Mutations in a minibinder against a bacterial DUF779 domain-containing protein

The starting design is a helical minibinder of 64 residues, modelled with its second and third helices lying across the strands and neighbouring loops of its target, a bacterial DUF779 domain-containing protein. Nothing here has been measured: every structure and outcome comes from computational prediction.

Target sequence: MSVPDTHATHGPVPPAAANRALTEAEVGLVRHMLGNGNADAQQYLGQLDLLEVTPWRCGCGCSSIDFQVRGRPPAPAGVHILGDVVFGTGDDLAGIFIFSSQSMLSGIEVVGLTGAAPSFLPSPDMLRPWSDAAGTGTG

Starting design: QSSFEKLLELLMKSPSFRRFFRRFRDDEGEKPTEVIRFMSRAAEALGLDVTEEELYEVYEELRQ

A model of the two together, with the target as the first chain:
Amino acid sequence: MSVPDTHATHGPVPPAAANRALTEAEVGLVRHMLGNGNADAQQYLGQLDLLEVTPWRCGCGCSSIDFQVRGRPPAPAGVHILGDVVFGTGDDLAGIFIFSSQSMLSGIEVVGLTGAAPSFLPSPDMLRPWSDAAGTGTG
Amino acid sequence: QSSFEKLLELLMKSPSFRRFFRRFRDDEGEKPTEVIRFMSRAAEALGLDVTEEELYEVYEELRQ
């Protein structure tokens, strides 16, 4: 960081910059997690066509992403988990969940359970229920 | 080292998990049931035997 850099264009100024469209992989992941989520989750499928990814990035380098529903303000703080599962094994075991706040899809959180969170979002094929992880592998 | 302490150390090393806690401020004054449920599932997956009370203590330490 040099002294000549006099603007905060490089800092965390996410809202005004630009949301982006979800990638095809991200759409598939969201649809999968909502479709296999809890009783509340399927009601959120209607928001998928309006969903954008904000420019927010976790400082840790993990793959967690924030959503904004087009035409609405950014979702407020709060977490209502709509579905949660695991992926990876051993030193790469991670939890992943999709959540809402105030009835707006708000993000996907990826949490490293044995170390750092992975820097990628899993494909639906990698997802396993918690029951497959709990006491069924190397223990 | 107890299972509780091992879980706390693992979770404290996860920057994304610490950001996760900062997102729960809207639940101030109420127990963060969904966070505790997620932590319980994480503990079970790791083969750690922890109580709900111990998990709540972890949550409170991470909030501060």

On the binder's second helix, Phe17 rests against target Val111, Phe20 covers target Val79, Phe97 and Glu109, and Arg19 forms salt bridges with target Asp66 and Glu109. On the third, Glu34 hydrogen bonds to target His80 and the backbone of Ile81, Phe38 lies against target Phe97, Val111 and Trp130, and Arg41 pairs with target Asp84. Each trial mutates the binder and is compared with the working design, the best one up to that point.

Trial 1 puts tyrosine in place of Asp26 and lysine in place of Glu34. The short version is that binding is likely worse. The variant cannot be placed reliably on the target, so its contacts are unknown. Loop residue Asp26 has no lasting contact to lose, whereas Glu34 hydrogen bonds to target His80 and Ile81. Lysine cannot accept hydrogen bonds as a carboxylate does, making it the likelier cause, though the mutations are not separated. Neither is kept.

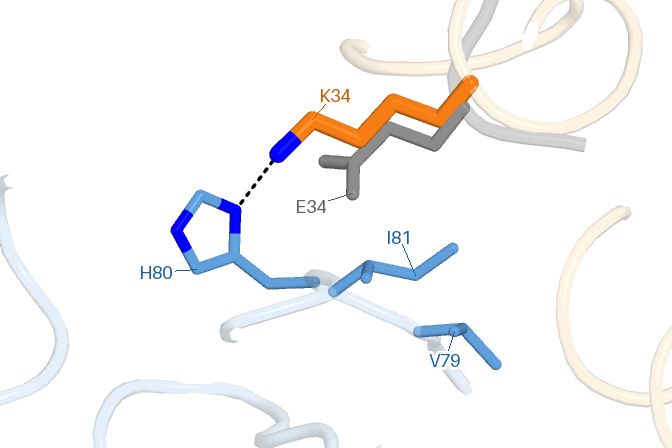
Lysine in place of Glu34 near target Val79, His80 and Ile81, with the old side chain gray, the new one orange and target residues blue. The close-ups each come from a single predicted structure, whose polar contacts are dashed; the text goes by what most predictions agree on, which may be fewer bonds.

Trial 2 puts serine in place of Asp27. The predicted effect on binding is neutral. The loop aspartate makes no consistent contact, and serine only grazes target Ala77 and Gly78, while binder Ser16 loses touch with target Cys62. This peripheral position seems to matter little, and Asp27 stays.

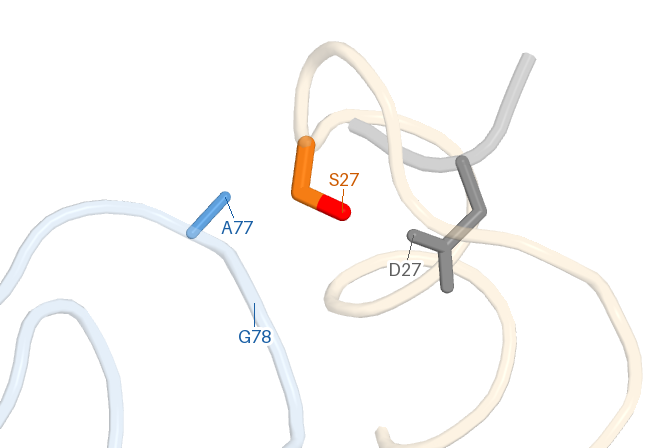
Serine in place of Asp27 near target Ala77 and Gly78, with the old binder laid onto the new pose.

Trial 3 has methionine in place of Phe24 and glutamine in place of Phe38. With these, the modelled complex appears far less stable than the working design's, and no dependable arrangement emerges. Phe24 normally meets target Val79, and Phe38 covers target Phe97, Val111 and Trp130. A polar amide is probably a poor substitute on that hydrophobic patch, although losing the ring at 24 may also count. Both phenylalanines stay.

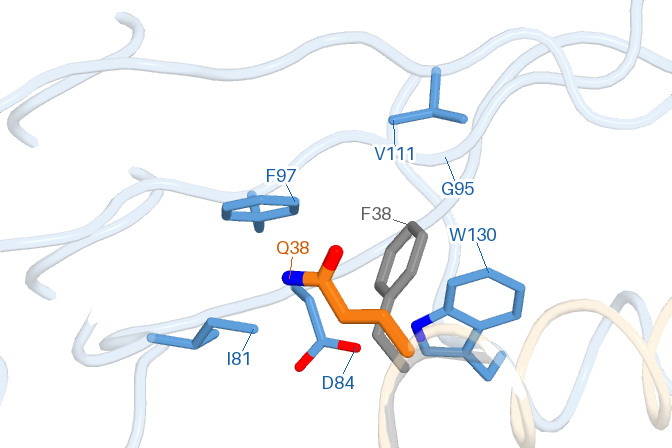
Glutamine in place of Phe38 near target Phe97, Val111 and Trp130, with the variant laid onto the earlier design's pose.

Trial 4 puts lysine in place of Arg41, on the third helix. In short, binding is likely unchanged. Lysine preserves the salt bridge to target Asp84 and the contact with Trp130, suggesting that either long, positive side chain can serve. The working design retains arginine.

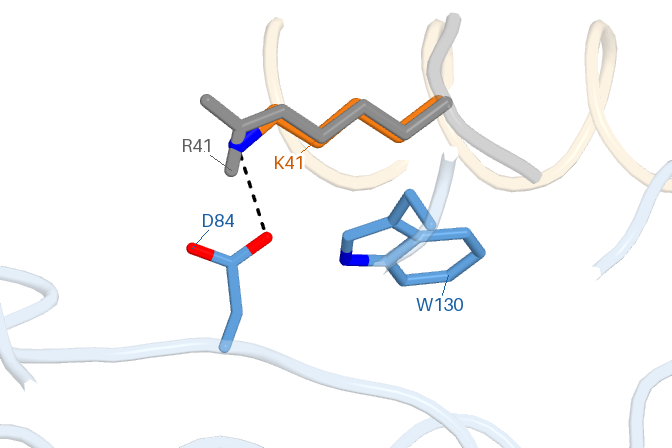
Lysine in place of Arg41 beside target Asp84 and Trp130.

Trial 5 puts leucine in place of Phe20, on the second helix. The predicted effect on binding is strongly favorable. Leucine still meets target Phe97 and Glu109 but exchanges Val79 for Val111. Binder Leu10 now reaches target Leu113, and binder Ser14 hydrogen bonds to the backbone of target Gly115, while binder Pro15 and Ser16 loosen their hold on target Cys60, Cys62 and Val110. The smaller side chain may let the helix settle more comfortably against the strands. This becomes the working design.

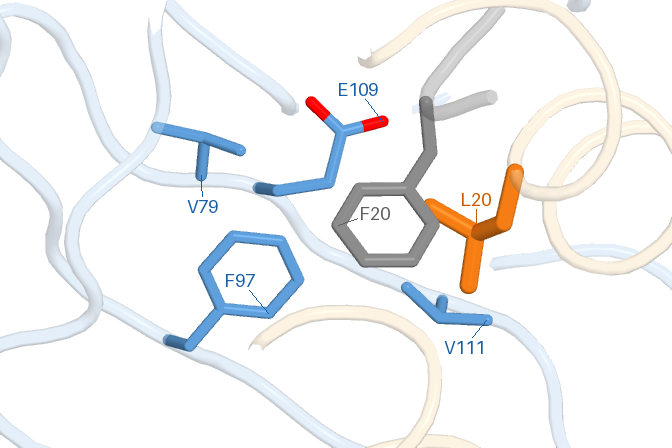
Leucine in place of Phe20 among target Val79, Phe97, Glu109 and Val111.

Trial 6 has leucine in place of Pro15 and tyrosine in place of Phe17, both on the second helix. The predicted complex appears less stable than the working design's. Leucine meets target Gly59 and Cys60, where proline only brushes Cys60. Tyrosine keeps target Val111 and trades Leu113 for Phe97 and Glu109, bonding to the latter through its backbone. However, binder Ser14 and Ser16 lose hydrogen bonds to the backbone of target Gly112, which may outweigh the gains. Both mutations are dropped.

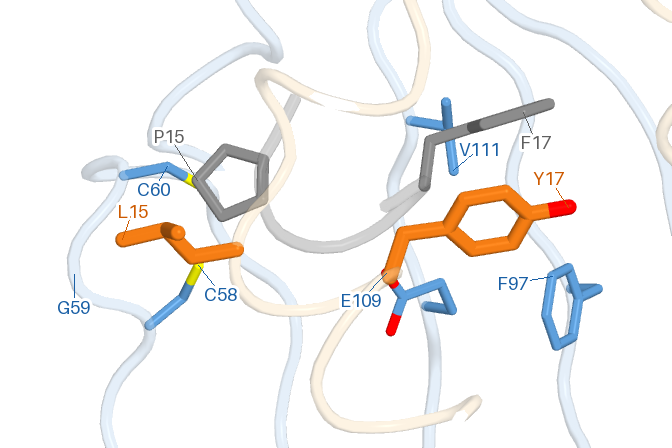
Leucine in place of Pro15 and tyrosine in place of Phe17 near target Cys60, Phe97, Glu109 and Val111, with the old binder laid onto the new pose.

Trial 7 puts arginine in place of Phe38. The short version is that binding is likely much worse. Arginine forms a salt bridge with target Asp84 and still touches Phe97, but gives up the ring's contacts with Gly95, Val111 and Trp130. The binder's contacts with target Leu113 through Leu10, and Gly115 through Ser14, also go. An ion pair apparently cannot make up for uncovering this hydrophobic patch, and Phe38 stays.

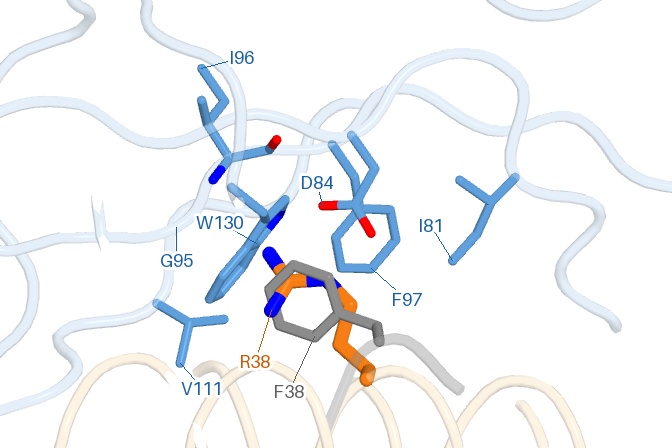
Arginine in place of Phe38 among target Asp84, Gly95, Phe97, Val111 and Trp130.

Trial 8 puts leucine in place of Arg19. The effect on predicted binding is detrimental. In the working design, arginine lies against target Cys58, which leucine scarcely reaches. Lost length, or lost positive charge on a surface that includes target Asp66 and Glu109, could explain this. Arginine is retained.

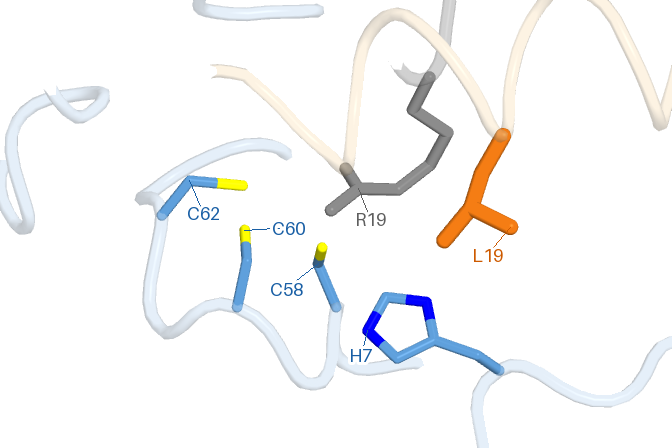
Leucine in place of Arg19 near target Cys58, Cys60 and Cys62.

Trial 9 has valine in place of Leu20 and glutamine in place of Val35. Carrying these, the modelled complex appears much less stable than the working design's. Valine keeps target Phe97 and Glu109 but falls short of Val111, and glutamine, on the third helix, loses Val35's contact with target Val79. Each removes a hydrophobic contact, so either could be responsible. Neither is carried forward.

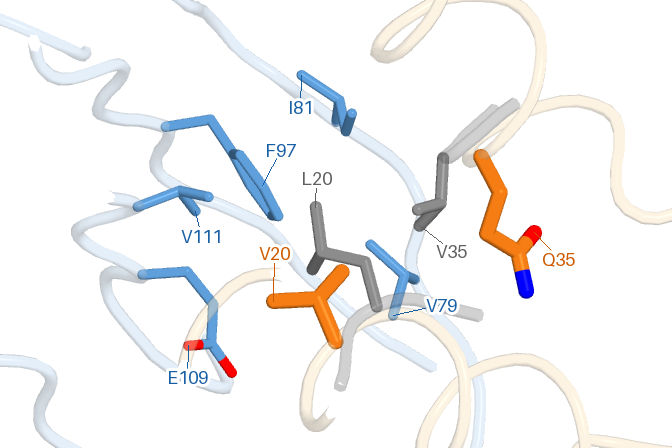
Valine in place of Leu20 and glutamine in place of Val35 near target Val79, Phe97 and Val111.

Trial 10 puts lysine in place of Pro15 and methionine in place of Asp26. In brief, binding is likely worse. Lysine makes fuller contact with target Cys60 than proline does, while methionine loses aspartate's faint touch on target Gly78. These small differences do not explain the result, though proline may help shape the start of the second helix. The working design stands.

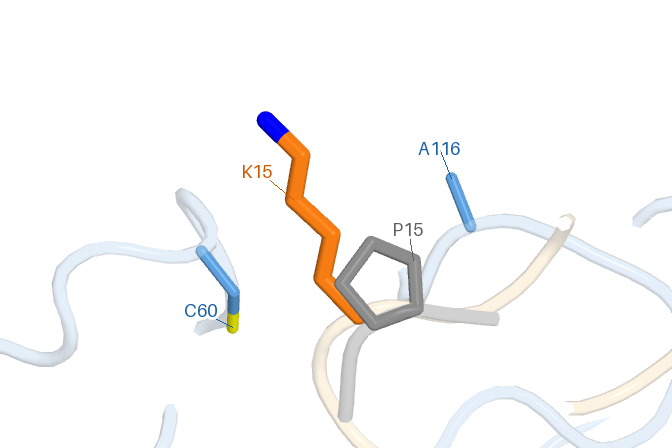
Lysine in place of Pro15 near target Cys60 and Ala116.

Trial 11 has aspartate in place of Glu34 and histidine in place of Leu46, both on the third helix. The predicted effect on binding is strongly detrimental, and the variant finds no convincing position on the target. Aspartate shortens the side chain that bonds to target His80 and Ile81, while histidine brings a polar ring to where leucine meets target Leu113. This trial cannot divide the cost between them, and the pair is discarded.

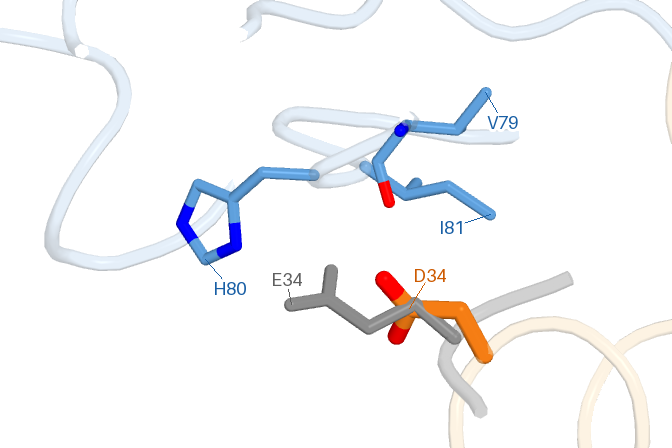
Aspartate in place of Glu34 near target Val79, His80 and Ile81.

Trial 12 puts isoleucine in place of Leu20. The computed complex appears less stable than the working design's. Isoleucine holds target Phe97 and Glu109 but misses Val111. Binder Pro15 and Arg19 gain contacts with target Cys60 and Trp56, but binder Leu10 leaves target Leu113 and binder Ser14 loses its bonds to target Gly112 and Gly115. The two side chains are the same size, so branching next to the backbone probably fits less well. Leucine stays.

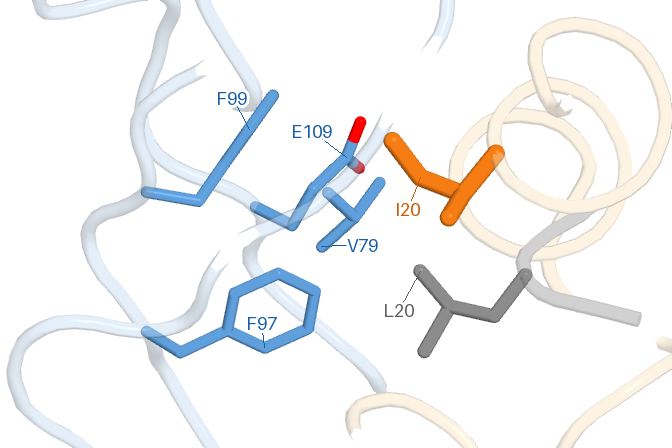
Isoleucine in place of Leu20 near target Val79, Phe97, Phe99 and Glu109, with the old binder laid onto the new pose.

Trial 13 puts tyrosine in place of Leu20 and asparagine in place of Asp26. The short version is that binding is likely far worse. Tyrosine meets target Val79, Phe97 and Glu109, much as the original phenylalanine does, and misses Val111 despite adding a backbone bond to Glu109. Binder Leu10 and Phe17 both lose target Leu113. Asparagine merely skims target Ala77 instead of Gly78, so the bulky ring is the more plausible cause. Neither mutation is kept.

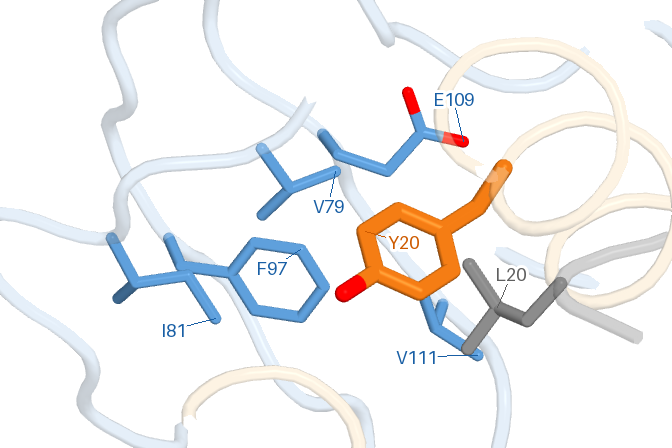
Tyrosine in place of Leu20 among target Val79, Phe97, Glu109 and Val111.

Trial 14 has aspartate in place of Glu34 and isoleucine in place of Ala45. The predicted effect on binding is favorable. Aspartate preserves the hydrogen bonds to target His80 and the backbone of Ile81. Isoleucine extends alanine's contact with target Trp130 and Ala133 to Ala134, plausibly covering that helical surface better. The binder also repositions: its Ser14 leaves target Gly112 and Gly115, its Pro15 meets target Cys58 and Cys60, and its Ser16 meets target Trp56. Neither mutation can be credited alone, but aspartate's presence here points to histidine as the trouble in trial 11. Both enter the working design.

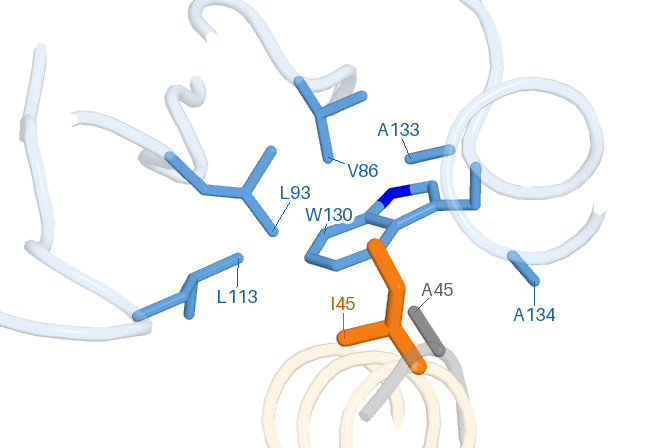
Isoleucine in place of Ala45 near target Trp130, Ala133 and Ala134.

Trial 15 puts phenylalanine in place of Arg22 and valine in place of Ala42. With these, the modelled complex appears far less stable than the working design's. Neither residue at 22 engages the target. Alanine lightly touches target Leu113 and Trp130, whereas valine presses on Leu113 alone, and binder Pro15, Ser16 and Phe17 lose target Cys58, Trp56 and Phe97, respectively. Valine may crowd a tight spot, though an effect from position 22 cannot be excluded. Both are dropped.

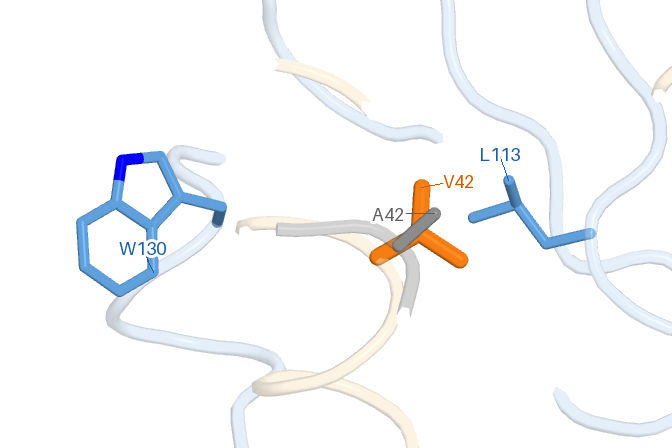
Valine in place of Ala42 beside target Leu113 and Trp130.

Trial 16 has histidine in place of Arg19 and glutamate in place of Gly29. In short, binding is likely much worse. Arginine now lies against target Trp56 and forms a salt bridge with Asp66. Histidine, shorter and mostly uncharged, keeps only Trp56, and binder Phe17 loses target Phe97 and Glu109. Position 29 stays clear of the target, so the missing bridge is a reasonable explanation, although replacing glycine could also strain the loop. The working design is unchanged.

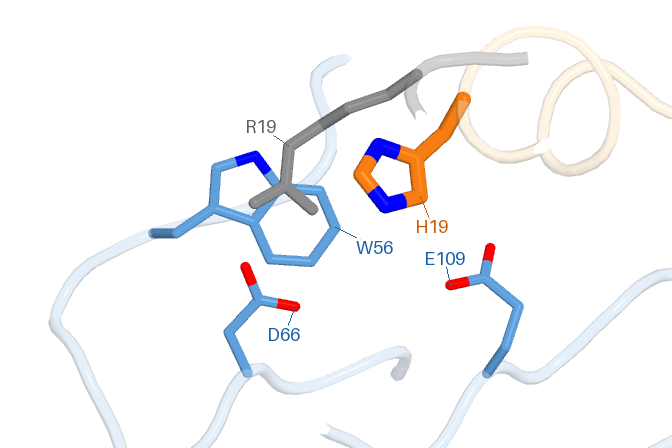
Histidine in place of Arg19 near target Trp56, Asp66 and Glu109.

Trial 17 puts threonine in place of Glu30 and alanine in place of Glu44. The effect on predicted binding is strongly detrimental. In the loop, threonine exchanges glutamate's contact with target Gly78 for a hydrogen bond to the backbone of Val79. On the third helix, alanine grazes target Ala134 where glutamate has no regular partner. Binder Ser16 and Phe17 lose target Cys58 and Glu109, but the contacts do not readily account for so large a drop. Both glutamates stay.

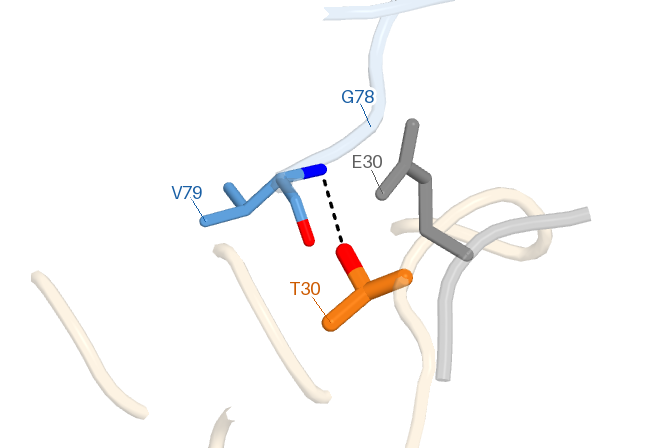
Threonine in place of Glu30 near target Gly78 and Val79, with the old binder laid onto the new pose.

Trial 18 has histidine in place of Arg19 and serine in place of Asp27. The predicted complex appears much less stable than the working design's. Histidine meets target Cys58 instead of Trp56 and Asp66, while serine just brushes target Ala77 and Gly78. The binder moves, and although its Arg23 gains a salt bridge with target Glu109, its Pro15 leaves target Cys58 and Cys60. Serine alone is neutral on the starting design, so losing Arg19 is probably the main cost. Neither mutation is kept.

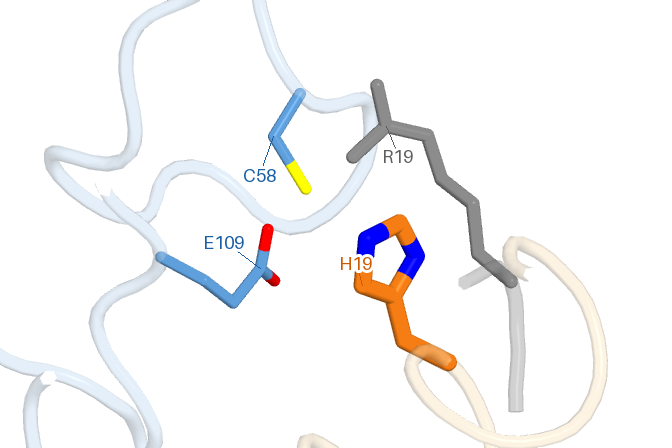
Histidine in place of Arg19 near target Cys58 and Glu109, with the old binder laid onto the new pose.

The best design overall comes from trial 14, with leucine in place of Phe20, aspartate in place of Glu34 and isoleucine in place of Ala45. It is predicted to bind far better than the starting design, and its interface is modelled with confidence.

Final design: QSSFEKLLELLMKSPSFRRLFRRFRDDEGEKPTDVIRFMSRAAEILGLDVTEEELYEVYEELRQ

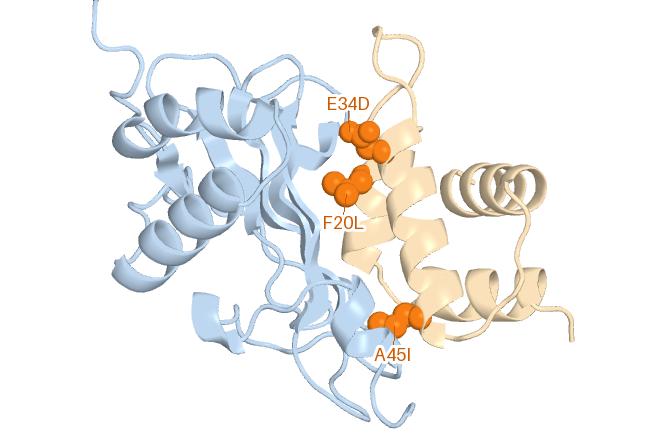
The whole final complex, with the target pale blue, the binder pale orange and the side chains that differ from the start as orange spheres.

The predictions favor a binder that covers the hydrophobic surface around target Phe97, Val111 and Trp130 with well-fitted side chains. Binder Phe17 and Phe38 supply aromatic rings there, and position 20 does best with leucine, which in the final design meets target Val79, Phe97, Phe99 and Glu109. Hydrophobic residues extend the interface, with binder Phe24 and Val35 against target Val79, binder Leu10 and Leu46 against target Leu113, and binder Ile45 against target Trp130.

Around this core, the predictions favor arginine at binder position 19 for target Trp56 and Asp66, a carboxylate at 34 for target His80 and Ile81, and arginine or lysine at 41 for target Asp84. They argue against polar or charged residues at 38, aromatic or beta-branched residues at 20, and shorter, uncharged residues at 19. On weaker evidence from paired mutations, they also discourage replacing Pro15, enlarging Ala42, or putting polar residues at 35 and 46.